# An antibody Fv against ribonuclease P protein component 2

The starting design is an antibody Fv that sits across a helix and a neighboring strand of its target, ribonuclease P protein component 2 from Candidatus Altarchaeota. Every structure and outcome here is computed, and none comes from an experiment.

Target sequence: MPKPLLPTLREKNRYIAFEVISDSQFERNELVRGVWAGVLGFLGEQGAGRTSLWAMDWDGSKSTGILRVNRKSVEEVRAAMALIRSVNNKNTVFRVLGVSGTLKSLREKFLNI

Starting design: VH: QVQLQESGPGLVKPSETLSLTCTVSGFSISNYDWHWVRQAPGKGLEWLGVIILLVIRPYNTPFTSRLTISVDTSKNQFSLKLSSVTAADTAVYYCARGYVDYFDHWGQGTLVTVSS VL: EIVLTQSPDFQSVTPKEKVTITCRASQSVSKYLHWYQQKPDQSPKLLIKHASTLHSGIPSRFSGSGSGTDFTLTINSLEAEDAATYYCQQGEDFPITFGQGTKLEIK

Computed backbone of the complex, before any changes:
Amino acid sequence: MPKPLLPTLREKNRYIAFEVISDSQFERNELVRGVWAGVLGFLGEQGAGRTSLWAMDWDGSKSTGILRVNRKSVEEVRAAMALIRSVNNKNTVFRVLGVSGTLKSLREKFLNI
Amino acid sequence: QVQLQESGPGLVKPSETLSLTCTVSGFSISNYDWHWVRQAPGKGLEWLGVIILLVIRPYNTPFTSRLTISVDTSKNQFSLKLSSVTAADTAVYYCARGYVDYFDHWGQGTLVTVSS
Amino acid sequence: EIVLTQSPDFQSVTPKEKVTITCRASQSVSKYLHWYQQKPDQSPKLLIKHASTLHSGIPSRFSGSGSGTDFTLTINSLEAEDAATYYCQQGEDFPITFGQGTKLEIK
């Protein structure tokens, strides 16, 4: 039985800015399901459950988005994303643009917002 | 035609475990996401948690220590267990099908009363 | 967590009038704001997804608008069957949260 994340004052999220490289257009929900599947395939059930992964944003005009993960899972999620080659049977590559502890810093440094 | 139906005991004693099952027909639970949401009498909706890809189980923060969502693919069912219940857990419990961030089908709901 | 505040809490309205319900988020939810209708003794029903996309099978008198923190559900010509409680729900971040509800009654 996977253990859910317990609330603590010390638990911190990290935010991953990413770009999608594909000849196809996507909506956020398609991409986040692709990332979930990739993370499950790379980390297994318990590893995937630890990530607290959620998709925050998606800008289809720039093909960029934001994922939230817990701090301890950042590198595992980045590795899983680097291994993804398709979403909905369409060729797709994820490129991580940067990682930050806050949405404000992430947007300023990596998304030019 | 996708249909969801909650089942389980309508009365649970304080400190015991609330256990509900959602039976899904017309659609495989191997696809989409499967949620539990509750509504205390006269109150609004409260999201409890989800099972994603049959294995990933994000739970709402107040429930992380008490809640378990599980799946039985052979019966096309997913289940809720909420341990150590109190009167504050009295509510109508809904199962729902989700597509990442919204719910497009809901069960009929089942009232669970926590009472001595 | 993201708090959604609806306005008004309650509204009594005349058939065929235009009704507007608002939902304000405590932080940006981008377009990931959804609307549900719950009739008495029934489960919720999805009306609008992603702020403005009408869900399949929902009458065109329902529409939604907004982005970021301020959202509106509009019923352009209210029918008697629209008496219900309406909820907004955000899907930008976990935990998933709902507004407190807006009850509409028909005069």

The prefixes H: and L: mark the binder's heavy and light chains, and unprefixed residues belong to the target. Numbering is sequential along each chain.

The heavy chain covers the helix. H:Asp33 forms a salt bridge with Arg33, and H:Asp101 forms another with Arg28. H:Tyr99 and H:Val100 lie against Asn29 and Arg33, while nonpolar CDR-H2 side chains gather around Trp36 and Leu40. On the light chain, CDR-L3 follows the strand bearing Trp54 and Met56, and L:Asp93 pairs with Arg68.

## The charged contacts and their surroundings

What happens when H:D33V puts valine in place of an aspartate in CDR-H1?

Prediction: The design comes out far behind the start. The aspartate pairs with Arg33, whereas the variant finds no dependable placement on the target. Valine cannot balance a positive charge, so losing the salt bridge is the likely cause.

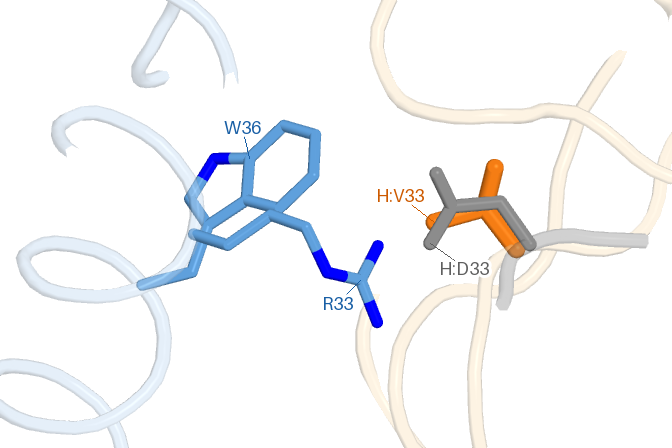
H:D33V laid onto the earlier pose near Arg33 and Trp36, with the old side chain gray, the new one orange and target residues blue. Here and below, any dashes link polar atoms that lie close in one sampled model; the description keeps to bonds found in a majority of the models.

How does the combination of H:V55A, H:D101K, L:E92M and L:F94L fare?

Prediction: It is expected to be a much weaker binder, and its position is uncertain. H:Asp101 and L:Glu92 both originally pair with Arg28, which a lysine would probably repel. The other mutations shrink side chains touching Leu40, Glu45 and Trp54, so none can be blamed alone.

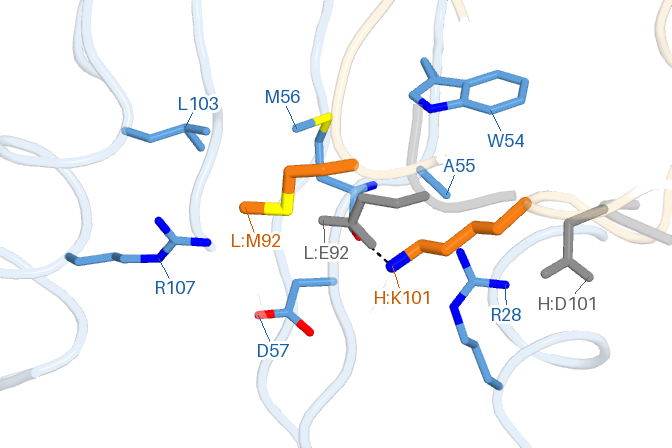
H:D101K and L:E92M, with Arg28, Trp54, Met56 and Asp57.

What about H:D101H, alone in CDR-H3?

Prediction: The calculation strongly disfavors it. Aspartate offers a salt bridge to Arg28 and a hydrogen bond to Asn29, and with histidine no reliable complex emerges. A bulkier, mostly neutral ring is presumably a poor substitute for a small acid.

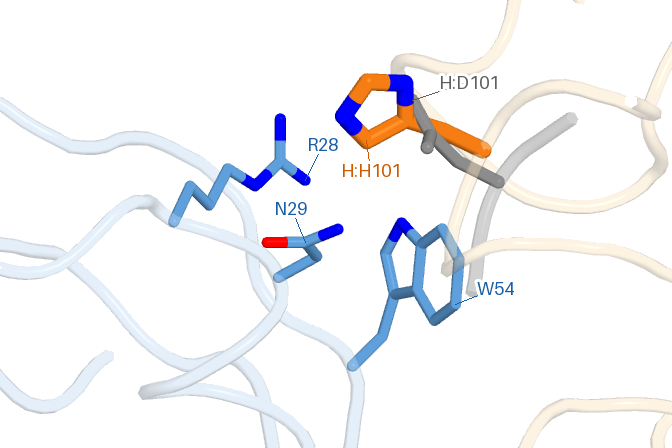
H:D101H beside Arg28, Asn29 and Trp54.

## CDR-H2 and the surface around Trp36

Does H:V55S, a change from nonpolar to polar, make a difference?

Prediction: The modelled interaction is about unchanged, and the start remains the best design so far. Valine touches Leu40 and Glu45, while serine keeps only Glu45. This position's contact with Leu40 therefore seems dispensable.

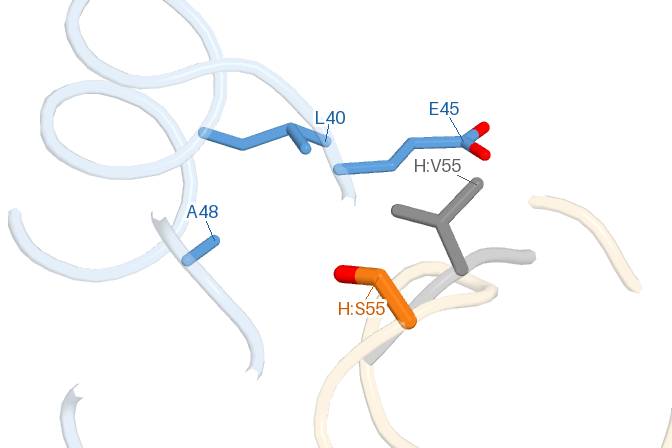
H:V55S near Leu40, Glu45 and Ala48.

What does an aromatic ring do when H:I52F brings it into the same loop?

Prediction: The design comes out ahead, and the mutation is carried forward. Isoleucine rests against Trp36, whereas phenylalanine reaches Trp54. Contact between the aromatic rings may outweigh what is lost nearby, as H:Ile56 leaves Ala48 and H:Val100 leaves Val32 and Trp36.

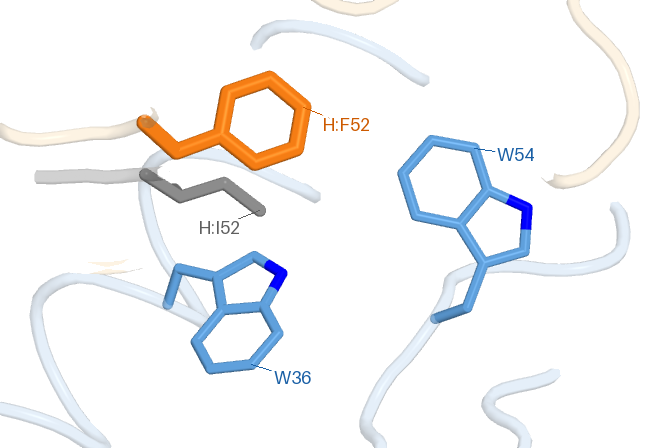
H:I52F with Trp36 and Trp54.

Where do H:Y32Q, H:L53V, H:V55E and L:D93F take this new design?

Prediction: They bring a large predicted loss, with no trustworthy arrangement of the complex. Beforehand, H:Tyr32 grazes Arg33, H:Leu53 meets Trp36, H:Val55 meets Leu40 and Glu45, and L:Asp93 pairs with Arg68. Placing an acid beside Glu45 and removing one from Arg68 could both hurt, but the effects cannot be separated.

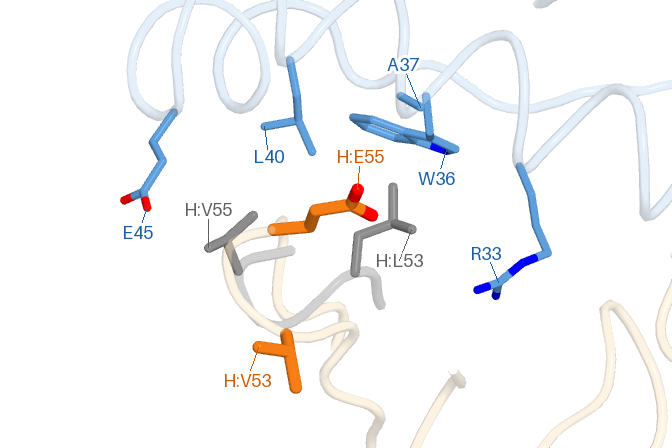
H:V55E and H:L53V laid onto the earlier pose near Trp36, Leu40 and Glu45.

## The light chain around Arg28 and Trp54

What follows if L:E92D and L:F94V make two CDR-L3 side chains smaller?

Prediction: The modelled interaction gets weaker. L:Asp92 keeps the backbone hydrogen bond to Trp54 but lacks glutamate's salt bridge to Arg28, perhaps for want of reach. L:Val94 still touches Trp54. The binder also shifts, with H:Val100 trading Trp54 for Val32, and either mutation could be responsible.

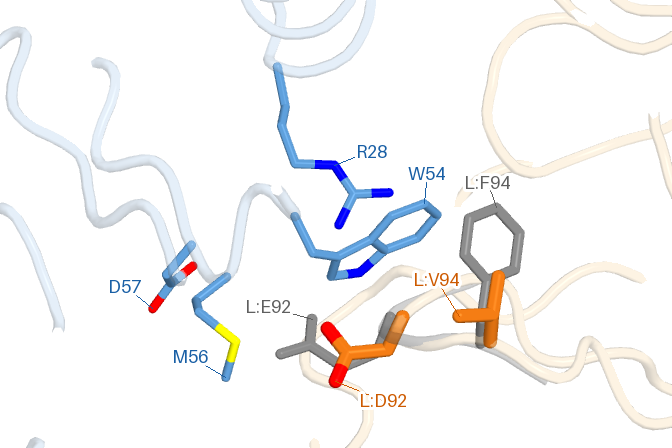
L:E92D and L:F94V beside Arg28, Trp54, Met56 and Asp57.

How do H:Y32E, H:D33Q, L:Y32Q and L:D93Q work together?

Prediction: The design falls far behind, and the calculation cannot settle where it sits. Neutral glutamines replace the acids paired with Arg33 and Arg68, a plausible cause. The tyrosines that lean on Arg28 and skim Arg33 are also gone. The best design so far still carries only H:I52F.

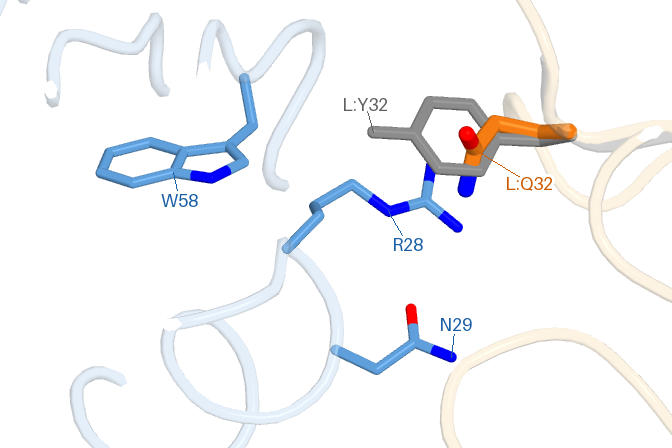
L:Y32Q laid onto the earlier pose near Arg28, Asn29 and Trp58.

## Around Ser52, Leu53 and Arg68

What comes of H:I29T and H:P58R, at positions with no lasting target contact?

Prediction: The pair is favored by the calculation, and both mutations are kept. H:Thr29 stays off the target, but H:Arg58 in CDR-H2 lies against Ser52 and hydrogen bonds to the backbone of Ser52 and Leu53. Elsewhere, H:Phe52 gains Trp36 and the backbone of H:Asn31 bonds to Arg33. Arginine's length and hydrogen bond donors suit exposed backbone, so it is the likelier contributor despite the like charge of Arg68 nearby, though this design does not isolate it.

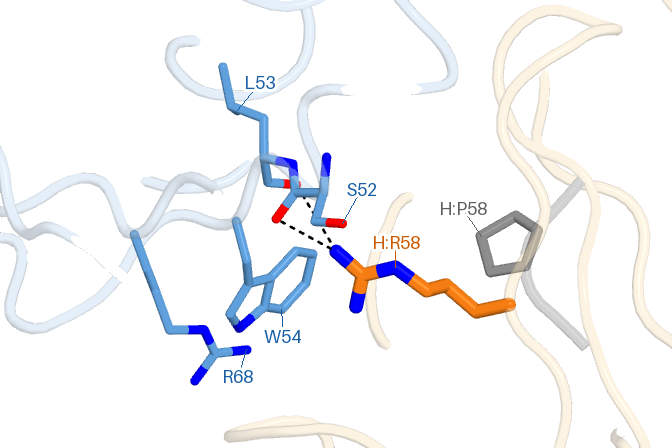
H:P58R with Ser52, Leu53, Trp54 and Arg68.

What if L:D93I exchanges an acid in CDR-L3 for a hydrophobic side chain?

Prediction: The result is expected to be a weaker binder. Isoleucine touches Met56 but gives up the salt bridge to Arg68. Other contacts rearrange, and L:Lys31 loses its pairing with Glu27. The added nonpolar contact apparently does not repay the lost charge pairing.

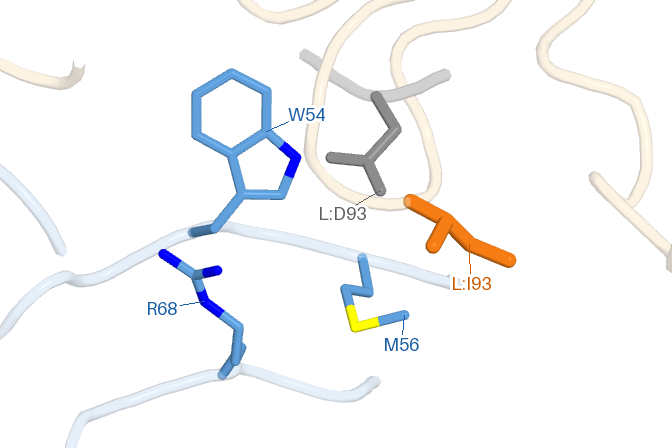
L:D93I near Trp54, Met56 and Arg68.

## The rim, from Leu40 to Arg68

What is the joint effect of H:S28I, H:I56L, L:Y32T and L:I96G?

Prediction: There is a predicted gain, and all four enter the best design so far. H:Ile56 touches Trp36 and Ala48, whereas leucine lies against Leu40, Glu45 and Ala48. L:Thr32 only brushes Arg28, where tyrosine makes fuller contact, and the other two positions have no stable target contact before or after. H:Phe52 also picks up Trp54, as does the backbone of L:Gly91. Leucine's different branching may fit the helical surface better, but the credit belongs to the group.

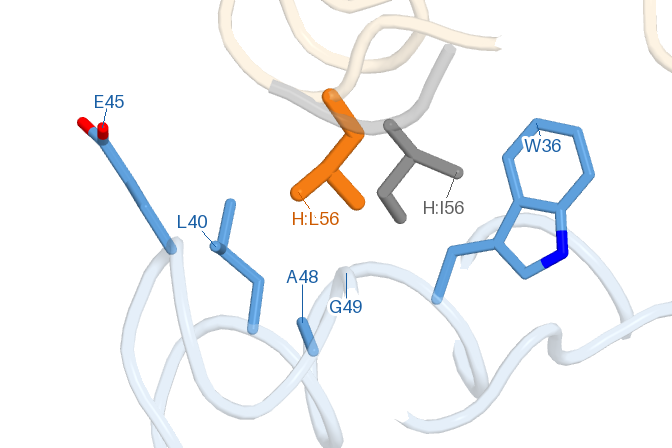
H:I56L among Trp36, Leu40, Glu45 and Ala48.

How does L:D93I fare in this changed setting?

Prediction: It comes out behind again. Aspartate now touches Met56 as well as pairing with Arg68, and isoleucine retains only Met56. L:Glu92 gains a salt bridge to Arg28, while H:Phe52 and L:Gly91 lose Trp54. The same result in two settings suggests that the acid facing Arg68 matters.

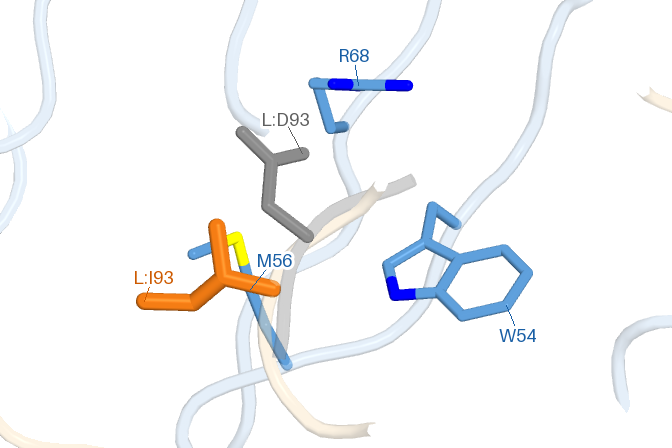
L:D93I with Trp54, Met56 and Arg68.

What happens when H:R58S puts a short polar side chain in CDR-H2?

Prediction: The modelled interaction gets much weaker. Arginine reaches Ser52 and the backbone of Leu53, while serine makes no persistent contact. H:Phe52 and L:Gly91 also let go of Trp54. This single mutation supports the idea that arginine's reach underlies the earlier gain.

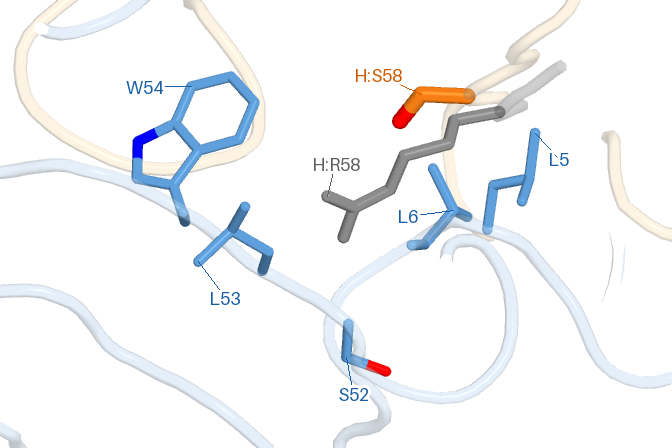
H:R58S near Ser52, Leu53 and Trp54.

## The heavy chain along the Arg33 helix

What does one extra carbon do in CDR-H3, through H:V100I?

Prediction: It produces a large predicted loss. Valine nestles among Asn29, Val32, Arg33 and Trp36. Isoleucine keeps all but Trp36, and neighboring H:Tyr99 loses Arg33. The site may be too tight for it, although these modest contact changes do not fully explain so large an effect.

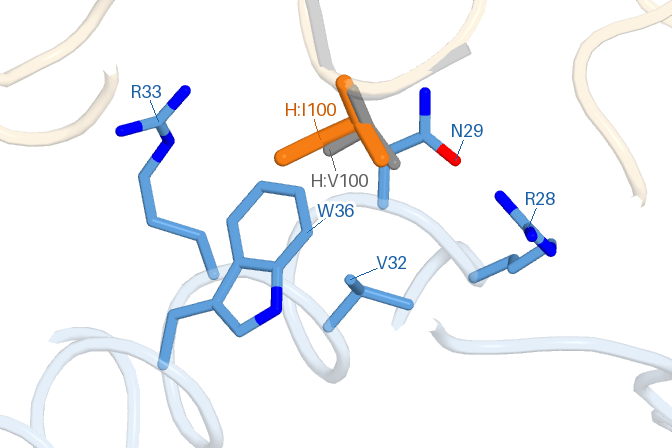
H:V100I among Asn29, Val32, Arg33 and Trp36.

How does H:F52R fare, with a positive charge beside the target's tryptophans?

Prediction: It is heavily disfavored by the calculation. Phenylalanine touches both Trp36 and Trp54, and the arginine variant has no well-defined position. Arginine can stack on aromatic rings, but here it would probably bury a charge close to Arg33.

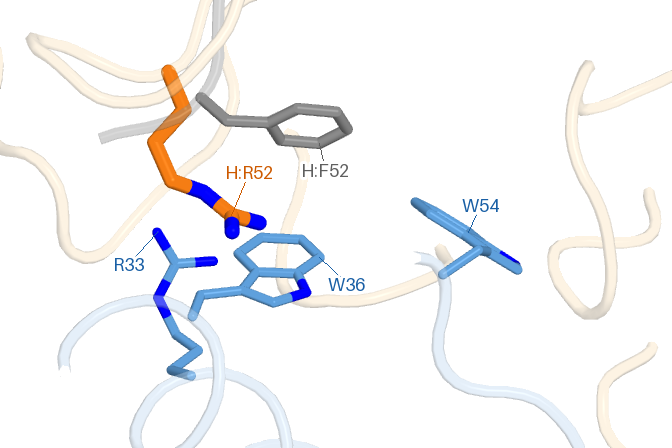
H:F52R laid onto the earlier pose near Arg33, Trp36 and Trp54.

What results from pairing H:S30D in CDR-H1 with H:Y102L in CDR-H3?

Prediction: The design lands far behind. H:Asp30 keeps serine's backbone hydrogen bond to Arg33 without adding a salt bridge, and H:Leu102 loses tyrosine's faint contact with Asn29. H:Phe52 and L:Gly91 part from Trp54. Altered loop shapes might be responsible, since the direct contacts explain little.

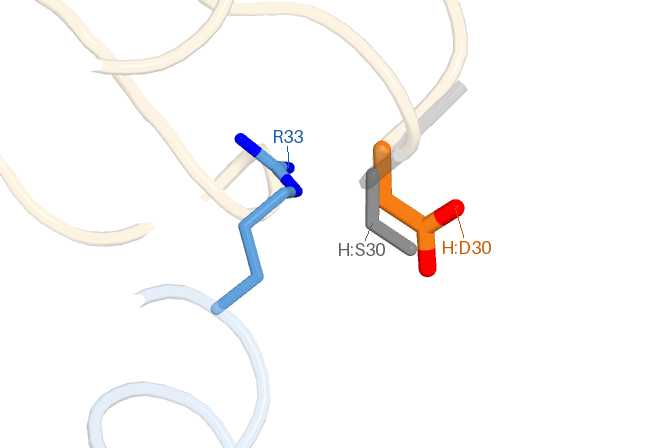
H:S30D beside Arg33.

What about H:S30I, H:L56V, H:V100Q and L:F94M together?

Prediction: This is expected to be a far weaker binder, and no credible complex emerges. Glutamine brings a longer, polar side chain to valine's site on the helix, which may suit it poorly. The other mutations alter residues touching Arg33, Leu40 and Trp54, so the cause remains open.

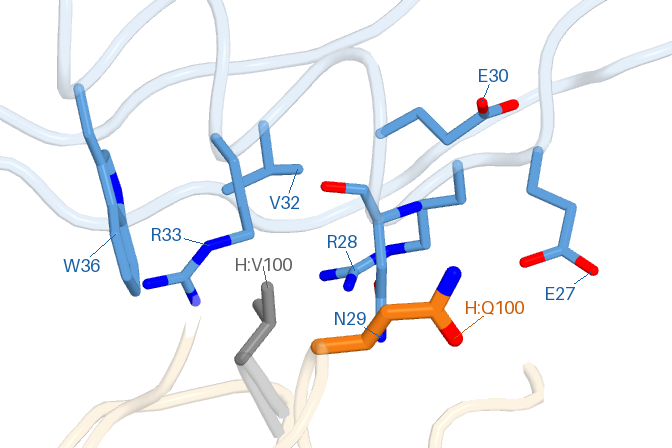
H:V100Q laid onto the earlier pose near Asn29, Val32, Arg33 and Trp36.

## The whole interface

The best design overall carries H:S28I, H:I29T, H:I52F, H:I56L, H:P58R, L:Y32T and L:I96G. It comes out far ahead of the start in the prediction, and its interface is modelled with confidence.

Final design: VH: QVQLQESGPGLVKPSETLSLTCTVSGFITSNYDWHWVRQAPGKGLEWLGVIFLLVLRRYNTPFTSRLTISVDTSKNQFSLKLSSVTAADTAVYYCARGYVDYFDHWGQGTLVTVSS VL: EIVLTQSPDFQSVTPKEKVTITCRASQSVSKTLHWYQQKPDQSPKLLIKHASTLHSGIPSRFSGSGSGTDFTLTINSLEAEDAATYYCQQGEDFPGTFGQGTKLEIK

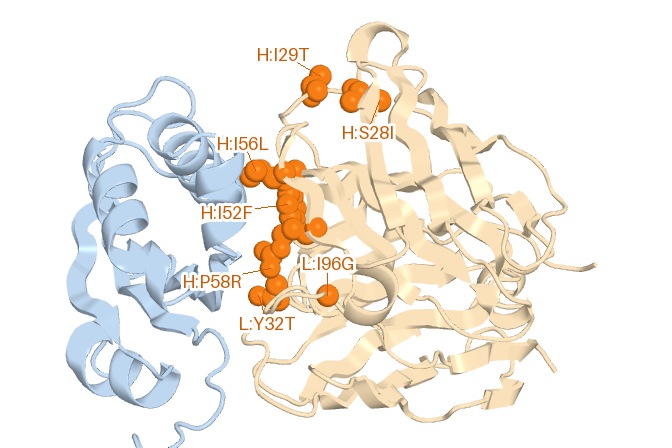
The final complex, with the target pale blue, the binder pale orange and side chains that differ from the start as orange spheres.

What does this target want from a binder? The predictions favor acids facing its arginines: H:Asp33 at Arg33, H:Asp101 at Arg28 and L:Asp93 at Arg68. Each has a single replacement that brings a predicted loss, a large one for the heavy chain pair.

At the center, they favor nonpolar side chains of particular shapes, with aromatic H:Phe52 spanning Trp36 and Trp54 and compact H:Val100 against the helix. At the edge, they favor a long hydrogen bond donor, H:Arg58, reaching the backbone of Leu53. H:Leu56 near Leu40, and L:Glu92 and L:Phe94 along Trp54, also belong to the favored design, though their individual worth is untested. H:Val55 tolerates serine.

The predictions argue against removing the paired acids, putting a positive charge in place of H:Phe52, enlarging H:Val100 or shortening H:Arg58. Even a change as mild as valine to isoleucine can carry a large predicted cost at the center of this interface.